# Mutational analysis of a nanobody against a bacterial diguanylate cyclase

The site on this bacterial diguanylate cyclase poses a problem of mixed chemistry: a largely helical surface sets carboxylates beside amide, aromatic and aliphatic side chains. A binder must cover the nonpolar groups without stripping water from charges it cannot compensate. All structures and binding outcomes here come from computational prediction rather than measurement.

Target sequence: MLKQESITDGLTGLRNRRYFDQRISEEVALSRRYKLPLTLMLVDVDHFKKINDTYGHTVGDEVLKKLSQIILSVVRDSDIVARYGGEEIVIITPNTTKEDAGILAERLREKVEQTKVATIATTQEVVQVTISIGVCALSAVITDQEALLEESDQALYLAKKYGRNRVVISNW

Starting nanobody: EVQLVESGGGLVQAGGSLRLFCAASGFAVSNYMMAWLRQAPGKRREWVALINRNGNTAYADSVKDRFTISRDNAKNTVSLQMNSLKPEDTAIYFCARRRFFKFDLWGQGTQVTVSS

This is the structural model for those sequences.
């Protein structure tokens, strides 16, 4: 019980930021030691502030819970999914090339776009959202967790600035 | 101790050029993603250009092919070369350090005014 509270996010049931910070360090070390591919995906909910402002925080919480369920349904058991911040979700994909992570990211983006993430009880209005995703793999030039995080963040930032609802893969 | 100081702003005629500089102290610019942002009066602050830790650059569509961000690791500076300036480029330009999901350090800004 206490161990679950120290590693999981209370709203979504995903792993929390503390767990992610430790686990990404471990996965980078394993990837370097055994020369296995490792890719990171950073996910952000498009226009999440507008959702909260329009429908209230209870609906925003429902959106995050449903998004988390969708992500867990798409990723493999070996993938690590964590809530990093308010609407920011990170996915560690061990043994996964940049190309394969890109396919997974696009599948996730499409699934979210097609899924009703909440319904407003009083009006029956369907809430739909999109996500933007930044992807970066460990490589000869991206060699540690800080570089991996920074490149994934740059890719995510560009996805948002170029229109949102898209995957950007770092070209290292 | 840790700070960013912008310089090089001023008044310039449309079609002209200007080069902004951002001097960092207390940390190495080569270790972080650095960006230029701008804010025109009455407008939201918008992203202009960035350079990541590994030297990759990106530009907003409105400035692509006219502006160039660069980094001088020996001088610990980031610069923004602005060519073919338009009145719409008039704004306060800010240098910022970006770390995972946010800009955590900002300069004071430097004014660029482009007259027609």
């Amino acid at each position: 019980m206490l161990k679950q509270e120290s590693i999981t996010d209370g709203l979504t049931g995903l792993r929390n930021r503390r767990y992610f910070d430790q686990r990404i360090s471990e996965e980078v070390a394993l990837s370097r030691r055994y020369k296995l591919p490792l890719t990171l995906m950073l996910v952000d909910v498009d226009h999440f502030k507008k959702i909260n402002d329009t429908y209230g925080h209870t609906v925003g919480d429902e959106v995050l819970k449903k998004l988390s369920q969708i992500i867990l349904s798409v990723v493999r058991d070996s993938d690590i999914v964590a809530r990093y911040g308010g609407e920011e979700i990170v996915i560690i994909t061990p043994n996964t090339t940049k190309e394969d992570a890109g396919i997974l990211a696009e599948r996730l983006r499409e699934k979210v776009e097609q899924t009703k993430v909440a319904t407003i009880a009083t009006t029956q209005e369907v809430v739909q959202v999109t996500i933007s995703i930044g992807v970066c793999a460990l490589s000869a030039v991206i060699t540690d967790q800080e570089a991996l995080l920074e490149e994934s963040d740059q890719a995510l930032y560009l996805a948002k600035k170029y229109g949102r609802n898209r995957v950007v893969i770092s070209n290292w | 101790e840790v700070q960013l100081v912008e310089s090089g702003g001023g008044l310039v005629q449309a079609g002209g050029s200007l080069r902004l500089f951002c001097a960092a102290s207390g940390f190495a610019v080569s270790n972080y993603m650095m960006a230029w942002l701008r804010q025109a009066p009455g407008k939201r602050r918008e992203w202009v250009a960035l350079i990541n830790r590994n030297g990759n650059t990106a530009y907003a569509d409105s400035v692509k092919d006219r502006f160039t961000i660069s980094r001088d690791n020996a001088k610990n500076t980031v610069s923004l070369q602005m060519n073919s300036l338009k009145p719409e480029d008039t704004a306060i330009y800010f240098c910022a350090r970006r770390r995972f999901f946010k800009f955590d350090l900002w300069g004071q800004g430097t004014q660029v005014t482009v007259s027609s």

Numbering is sequential along each chain and follows no antibody scheme. Each mutant is compared with the parent, the best design at that point. Mutations are always in the binder.

## 1. A58D

With A58D, the modelled complex stays about as stable as before. In CDR2, Ala58 only grazes the target's Leu158, whereas Asp58 forms a salt bridge with its Lys161. However, binder Asn52 loses its hydrogen bonds to target Glu151 and Gln154, which may offset the gain. The parent is unchanged.

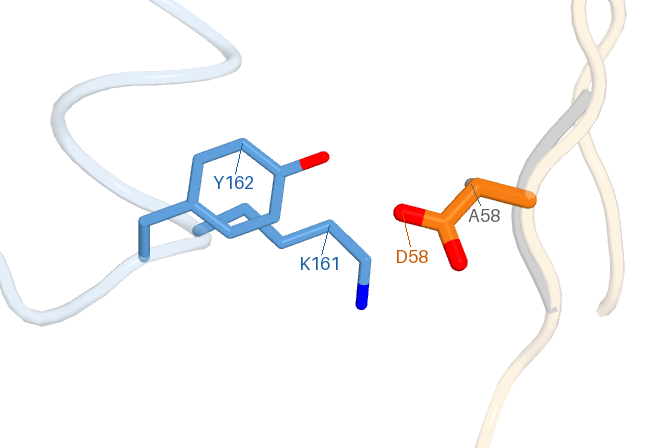
A58D near target Lys161 and Tyr162, with the old binder laid onto the new pose, the old side chain gray, the new one orange and target residues blue. Each close-up shows one of several predicted models, with close polar atoms joined by dashes; the text counts only contacts that most of the models share.

## 2. R99K

For R99K, the model expects binding to hold. Arg99 in CDR3 merely brushes the target's Glu146, and lysine finds no lasting partner. Exchanging cations at such a peripheral position appears to matter little, and the mutation is not kept.

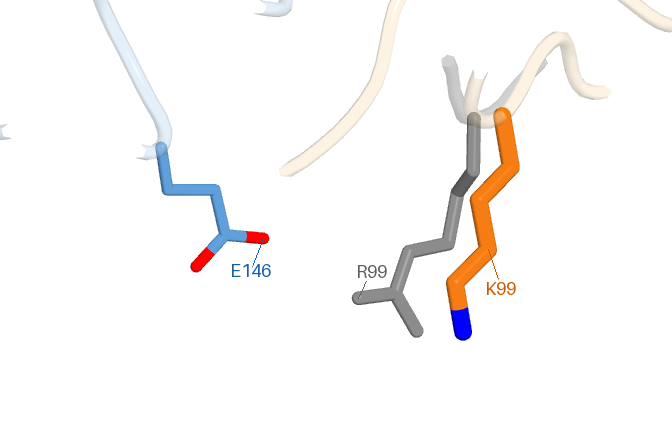
R99K beside target Glu146.

## 3. F100N

With F100N introduced, predicted affinity holds steady. Phe100 in CDR3 rests against the target's Leu42, Tyr84 and Leu149, while the small, polar asparagine only skims Glu150. The contacts do not explain why giving up this hydrophobic packing costs so little. The parent keeps phenylalanine.

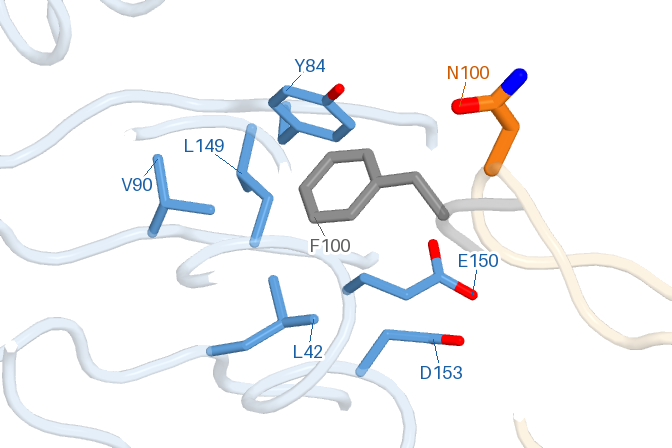
F100N with target Leu42, Tyr84, Leu149 and Glu150.

## 4. R99K and F101L

R99K with F101L is a probable improvement in modelled binding. Lys99 makes only glancing contacts. Phe101 in CDR3 lies against the target's Leu42, Tyr84, Glu88 and Leu156; leucine retains Tyr84 and Glu88, along with the backbone hydrogen bond to target Asp153.

Because R99K alone is neutral, F101L is the likelier contributor, although it is not tested separately. A smaller, flexible side chain may sit more comfortably in this partly polar spot. The double mutant becomes the parent.

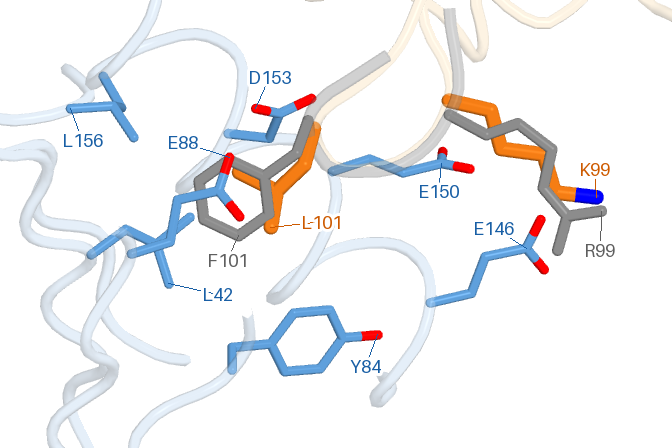
F101L and R99K with target Tyr84, Glu88, Glu146 and Asp153.

## 5. N56I

With N56I, the modelled association seems to deteriorate. Neither asparagine nor isoleucine at this CDR2 position holds a stable contact with the target, so the interface offers no direct explanation. An exposed hydrophobic group or altered loop preferences could be responsible. Asn56 stays.

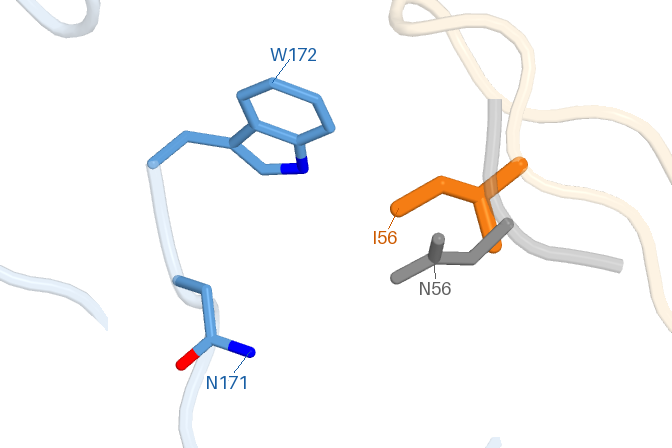
N56I near target Asn171 and Trp172.

## 6. N31Y

If N31Y is made, predicted binding goes down sharply. Asn31 in CDR1 has no persistent partner, and tyrosine scarcely reaches the target's Glu150 and Gln154. Binder Phe100 also loses contact with target Leu42. The added bulk may disturb the pose, but these small changes hardly account for so large a loss. The mutant is discarded.

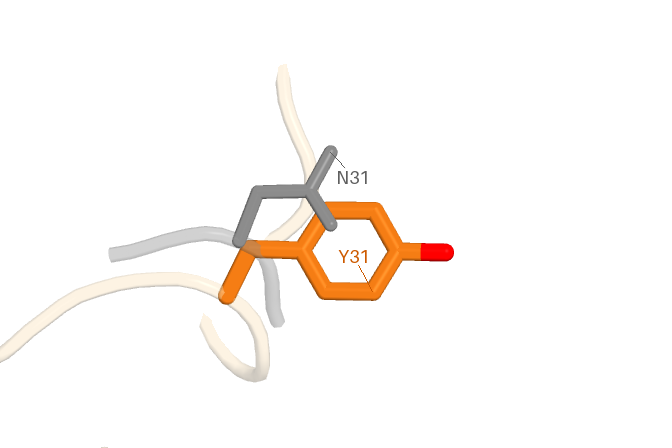
N31Y, with no target residue close enough to be drawn.

## 7. N52L

Owing to N52L, the predicted complex strengthens. In this parent, Asn52 of CDR2 leans on the target's Gln154 without a hydrogen bond. Leucine keeps that contact and extends to Leu158, plausibly replacing an unsatisfied amide with useful nonpolar packing. Hydrogen bonds also appear from binder Tyr32 to target Glu146 and from the binder's Phe100 backbone to target Glu150. N52L is carried forward.

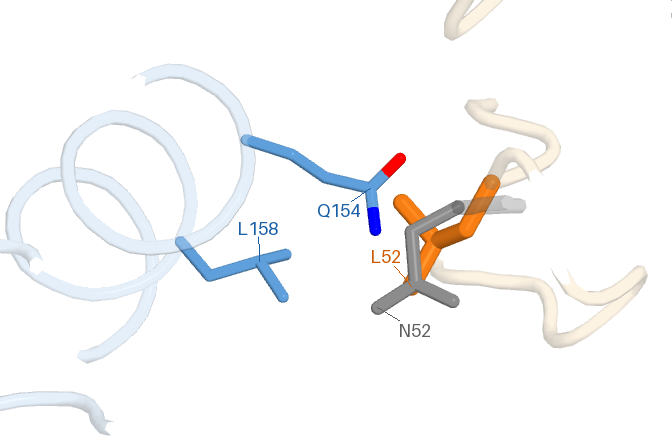
N52L against target Gln154 and Leu158.

## 8. Y32N and F100W

For Y32N with F100W, the model expects binding to fall. Shortening Tyr32 in CDR1 removes its hydrogen bond to the target's Glu146 and most of its contact with Glu150. Trp100 preserves much of the phenylalanine's packing and adds a hydrogen bond to target Tyr84, but loses target Phe20. Either mutation could be responsible, and neither is kept.

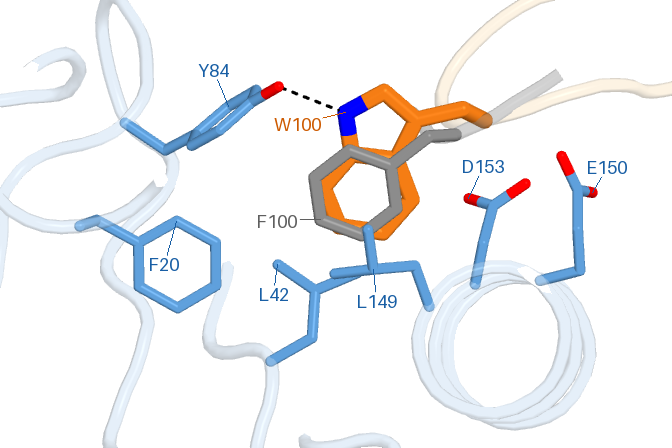
F100W among target Phe20, Leu42, Tyr84 and Leu149.

## 9. R53K

With R53K introduced, predicted affinity drops steeply. Arg53 in CDR2 lies along the target's Ala147, Glu150 and Glu151, forming a salt bridge with the last. Lysine preserves the bridge and the backbone hydrogen bond to target Gln154, but its packing shifts to Gln154, and binder Tyr32 disengages. Charge alone thus seems insufficient; the broad, flat guanidinium group probably matters too. Arg53 is retained.

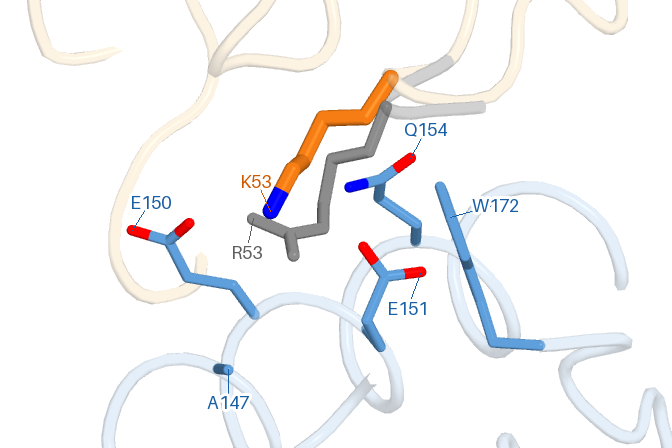
R53K with target Ala147, Glu150, Glu151 and Gln154.

## 10. L101V

L101V is a probable large impairment of modelled binding. Valine maintains contact with the target's Glu88 and the backbone hydrogen bond to Asp153, but no longer meets Tyr84. This shorter, β-branched residue presumably lacks the reach. Together with mutant 4, this suggests a preference for intermediate size, and leucine remains.

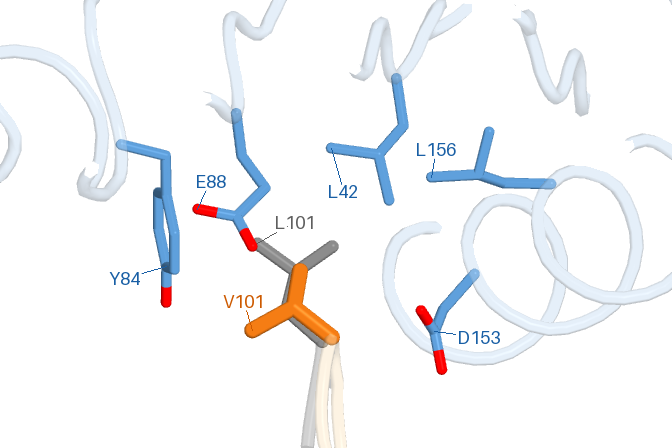
L101V with target Tyr84, Glu88 and Asp153.

## 11. A58D

With A58D on the current parent, the modelled association seems to improve. Ala58 barely reaches the target's Tyr162, whereas aspartate packs against Tyr157 and Lys161, hydrogen-bonding to the former and pairing with the charge of the latter. Binder Met33 gains contact with target Asp153, and binder Leu52 with Tyr157. Binder Lys102 also approaches target Arg17, a potentially repulsive pairing.

The same mutation is neutral in mutant 1, where the bond to Tyr157 is absent and Asn52 has hydrogen bonds to lose. Its value therefore appears to depend on the background. This mutant becomes the parent.

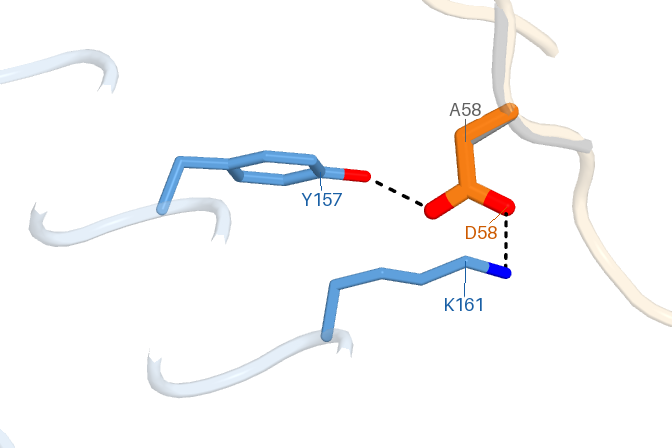
A58D with target Tyr157 and Lys161, the old binder laid onto the new pose.

## 12. N54A

If N54A is made, predicted binding goes down. Alanine touches the target's Trp172, but this CDR2 position loses its backbone hydrogen bond to target Gln154. Since alanine has the same backbone groups, the loss suggests a shifted loop. Consistent with this, binder Leu52 parts from target Tyr157. Asn54 stays.

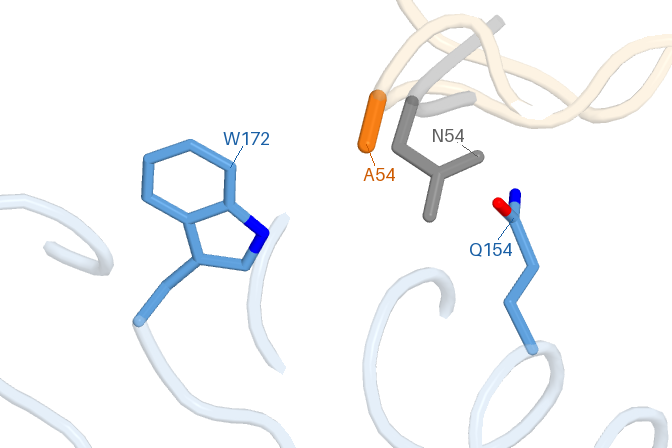
N54A with target Gln154 and Trp172.

## 13. R53G

Owing to R53G, the predicted complex weakens greatly. Glycine keeps the backbone hydrogen bond to the target's Gln154 but forfeits the packing on Glu150 and Glu151 and the salt bridge. A new ion pair between binder Lys99 and target Glu146 does not compensate. As with lysine, the result points to the arginine side chain itself, which the parent retains.

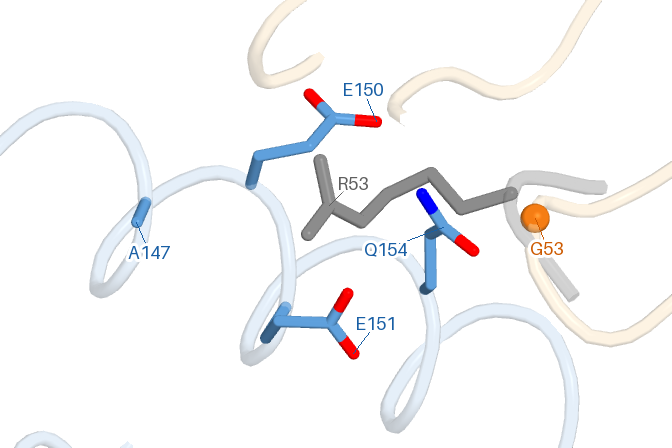
R53G near target Glu150, Glu151 and Gln154.

## 14. D58E

For D58E, the model expects binding to fall. Glutamate hydrogen-bonds to the target's Tyr162, abandoning aspartate's partners, Tyr157 and Lys161. The charge is identical, so the extra methylene probably carries the carboxylate out of position. The mutation is not adopted.

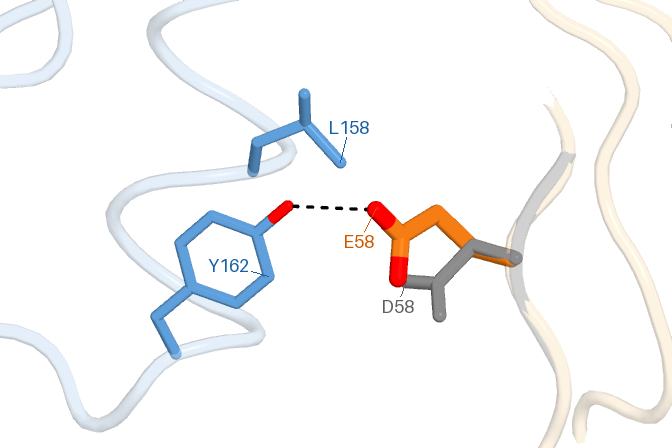
D58E near target Leu158 and Tyr162, the old binder laid onto the new pose.

## 15. L52W

With L52W introduced, predicted affinity falls markedly. Tryptophan still meets the target's Gln154 and Tyr157, but trades Leu158 for the acidic Glu150 and Asp153. Binder Tyr32 loses its contacts, despite new hydrogen bonds from CDR2. The indole seems too large for the space leucine fills and probably displaces neighboring loops. Leu52 is kept.

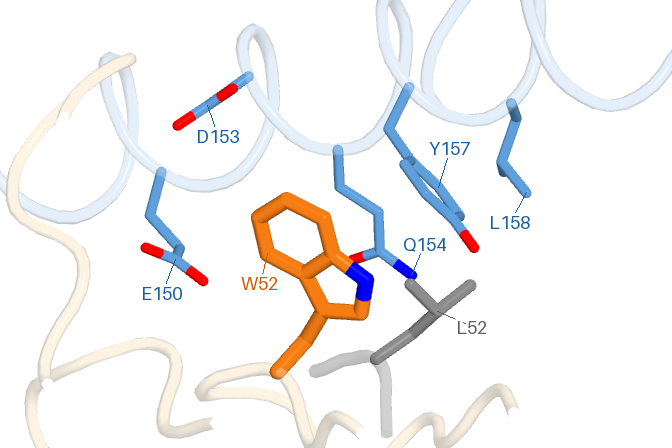
L52W with target Glu150, Asp153, Gln154, Tyr157 and Leu158.

## 16. D58S

D58S is a probable impairment of modelled binding. Serine only grazes the target's Lys161, losing both the salt bridge and the hydrogen bond to Tyr157. A short, neutral hydroxyl apparently cannot stand in for the carboxylate, and the parent stands.

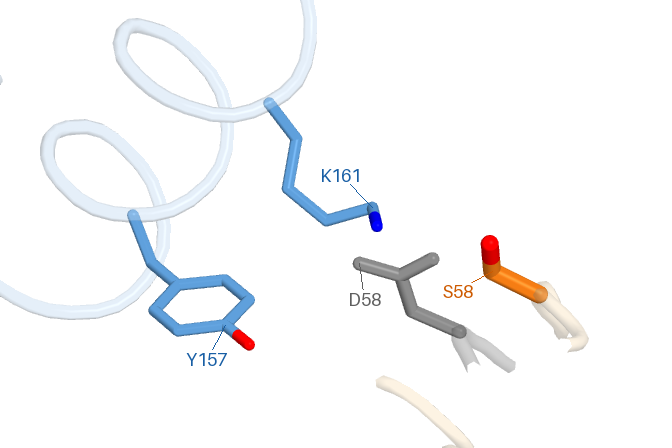
D58S with target Tyr157 and Lys161.

## The resulting design

Mutant 11 is the best overall, carrying N52L, A58D, R99K and F101L. It is predicted to bind far better than the starting nanobody, with a confidently modelled interface.

Final sequence: EVQLVESGGGLVQAGGSLRLFCAASGFAVSNYMMAWLRQAPGKRREWVALILRNGNTDYADSVKDRFTISRDNAKNTVSLQMNSLKPEDTAIYFCARRKFLKFDLWGQGTQVTVSS

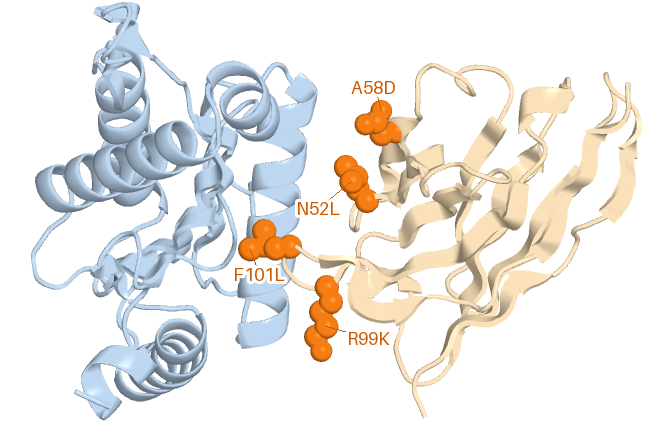
The whole final complex, with the target pale blue, the binder pale orange and side chains that differ from the start as orange spheres.

## What the predictions favor

Along the target's helical face, the predictions favor arginine at binder position 53 against Glu150 and Glu151, leucine at 52 across Gln154, Tyr157 and Leu158, and, in that background, aspartate at 58 to engage Tyr157 and Lys161. In CDR3, they favor leucine at 101, reaching target Tyr84 and Glu88.

Binder Tyr32 and Arg98 supply polar contacts to target Glu146 and Asp153, respectively, although neither is tested alone. Binder Phe100 covers the target's hydrophobic patch around Leu42 and Leu149, yet asparagine is tolerated there in the starting background.

The predictions disfavor tryptophan at binder position 52, valine at 101, glycine at 53, alanine at 54 and serine at 58, as well as larger or more hydrophobic residues at the peripheral positions 31 and 56. Even charge-conserving swaps at 53 and 58 weaken predicted binding, so this target appears to ask for the matching length and shape as well as charge.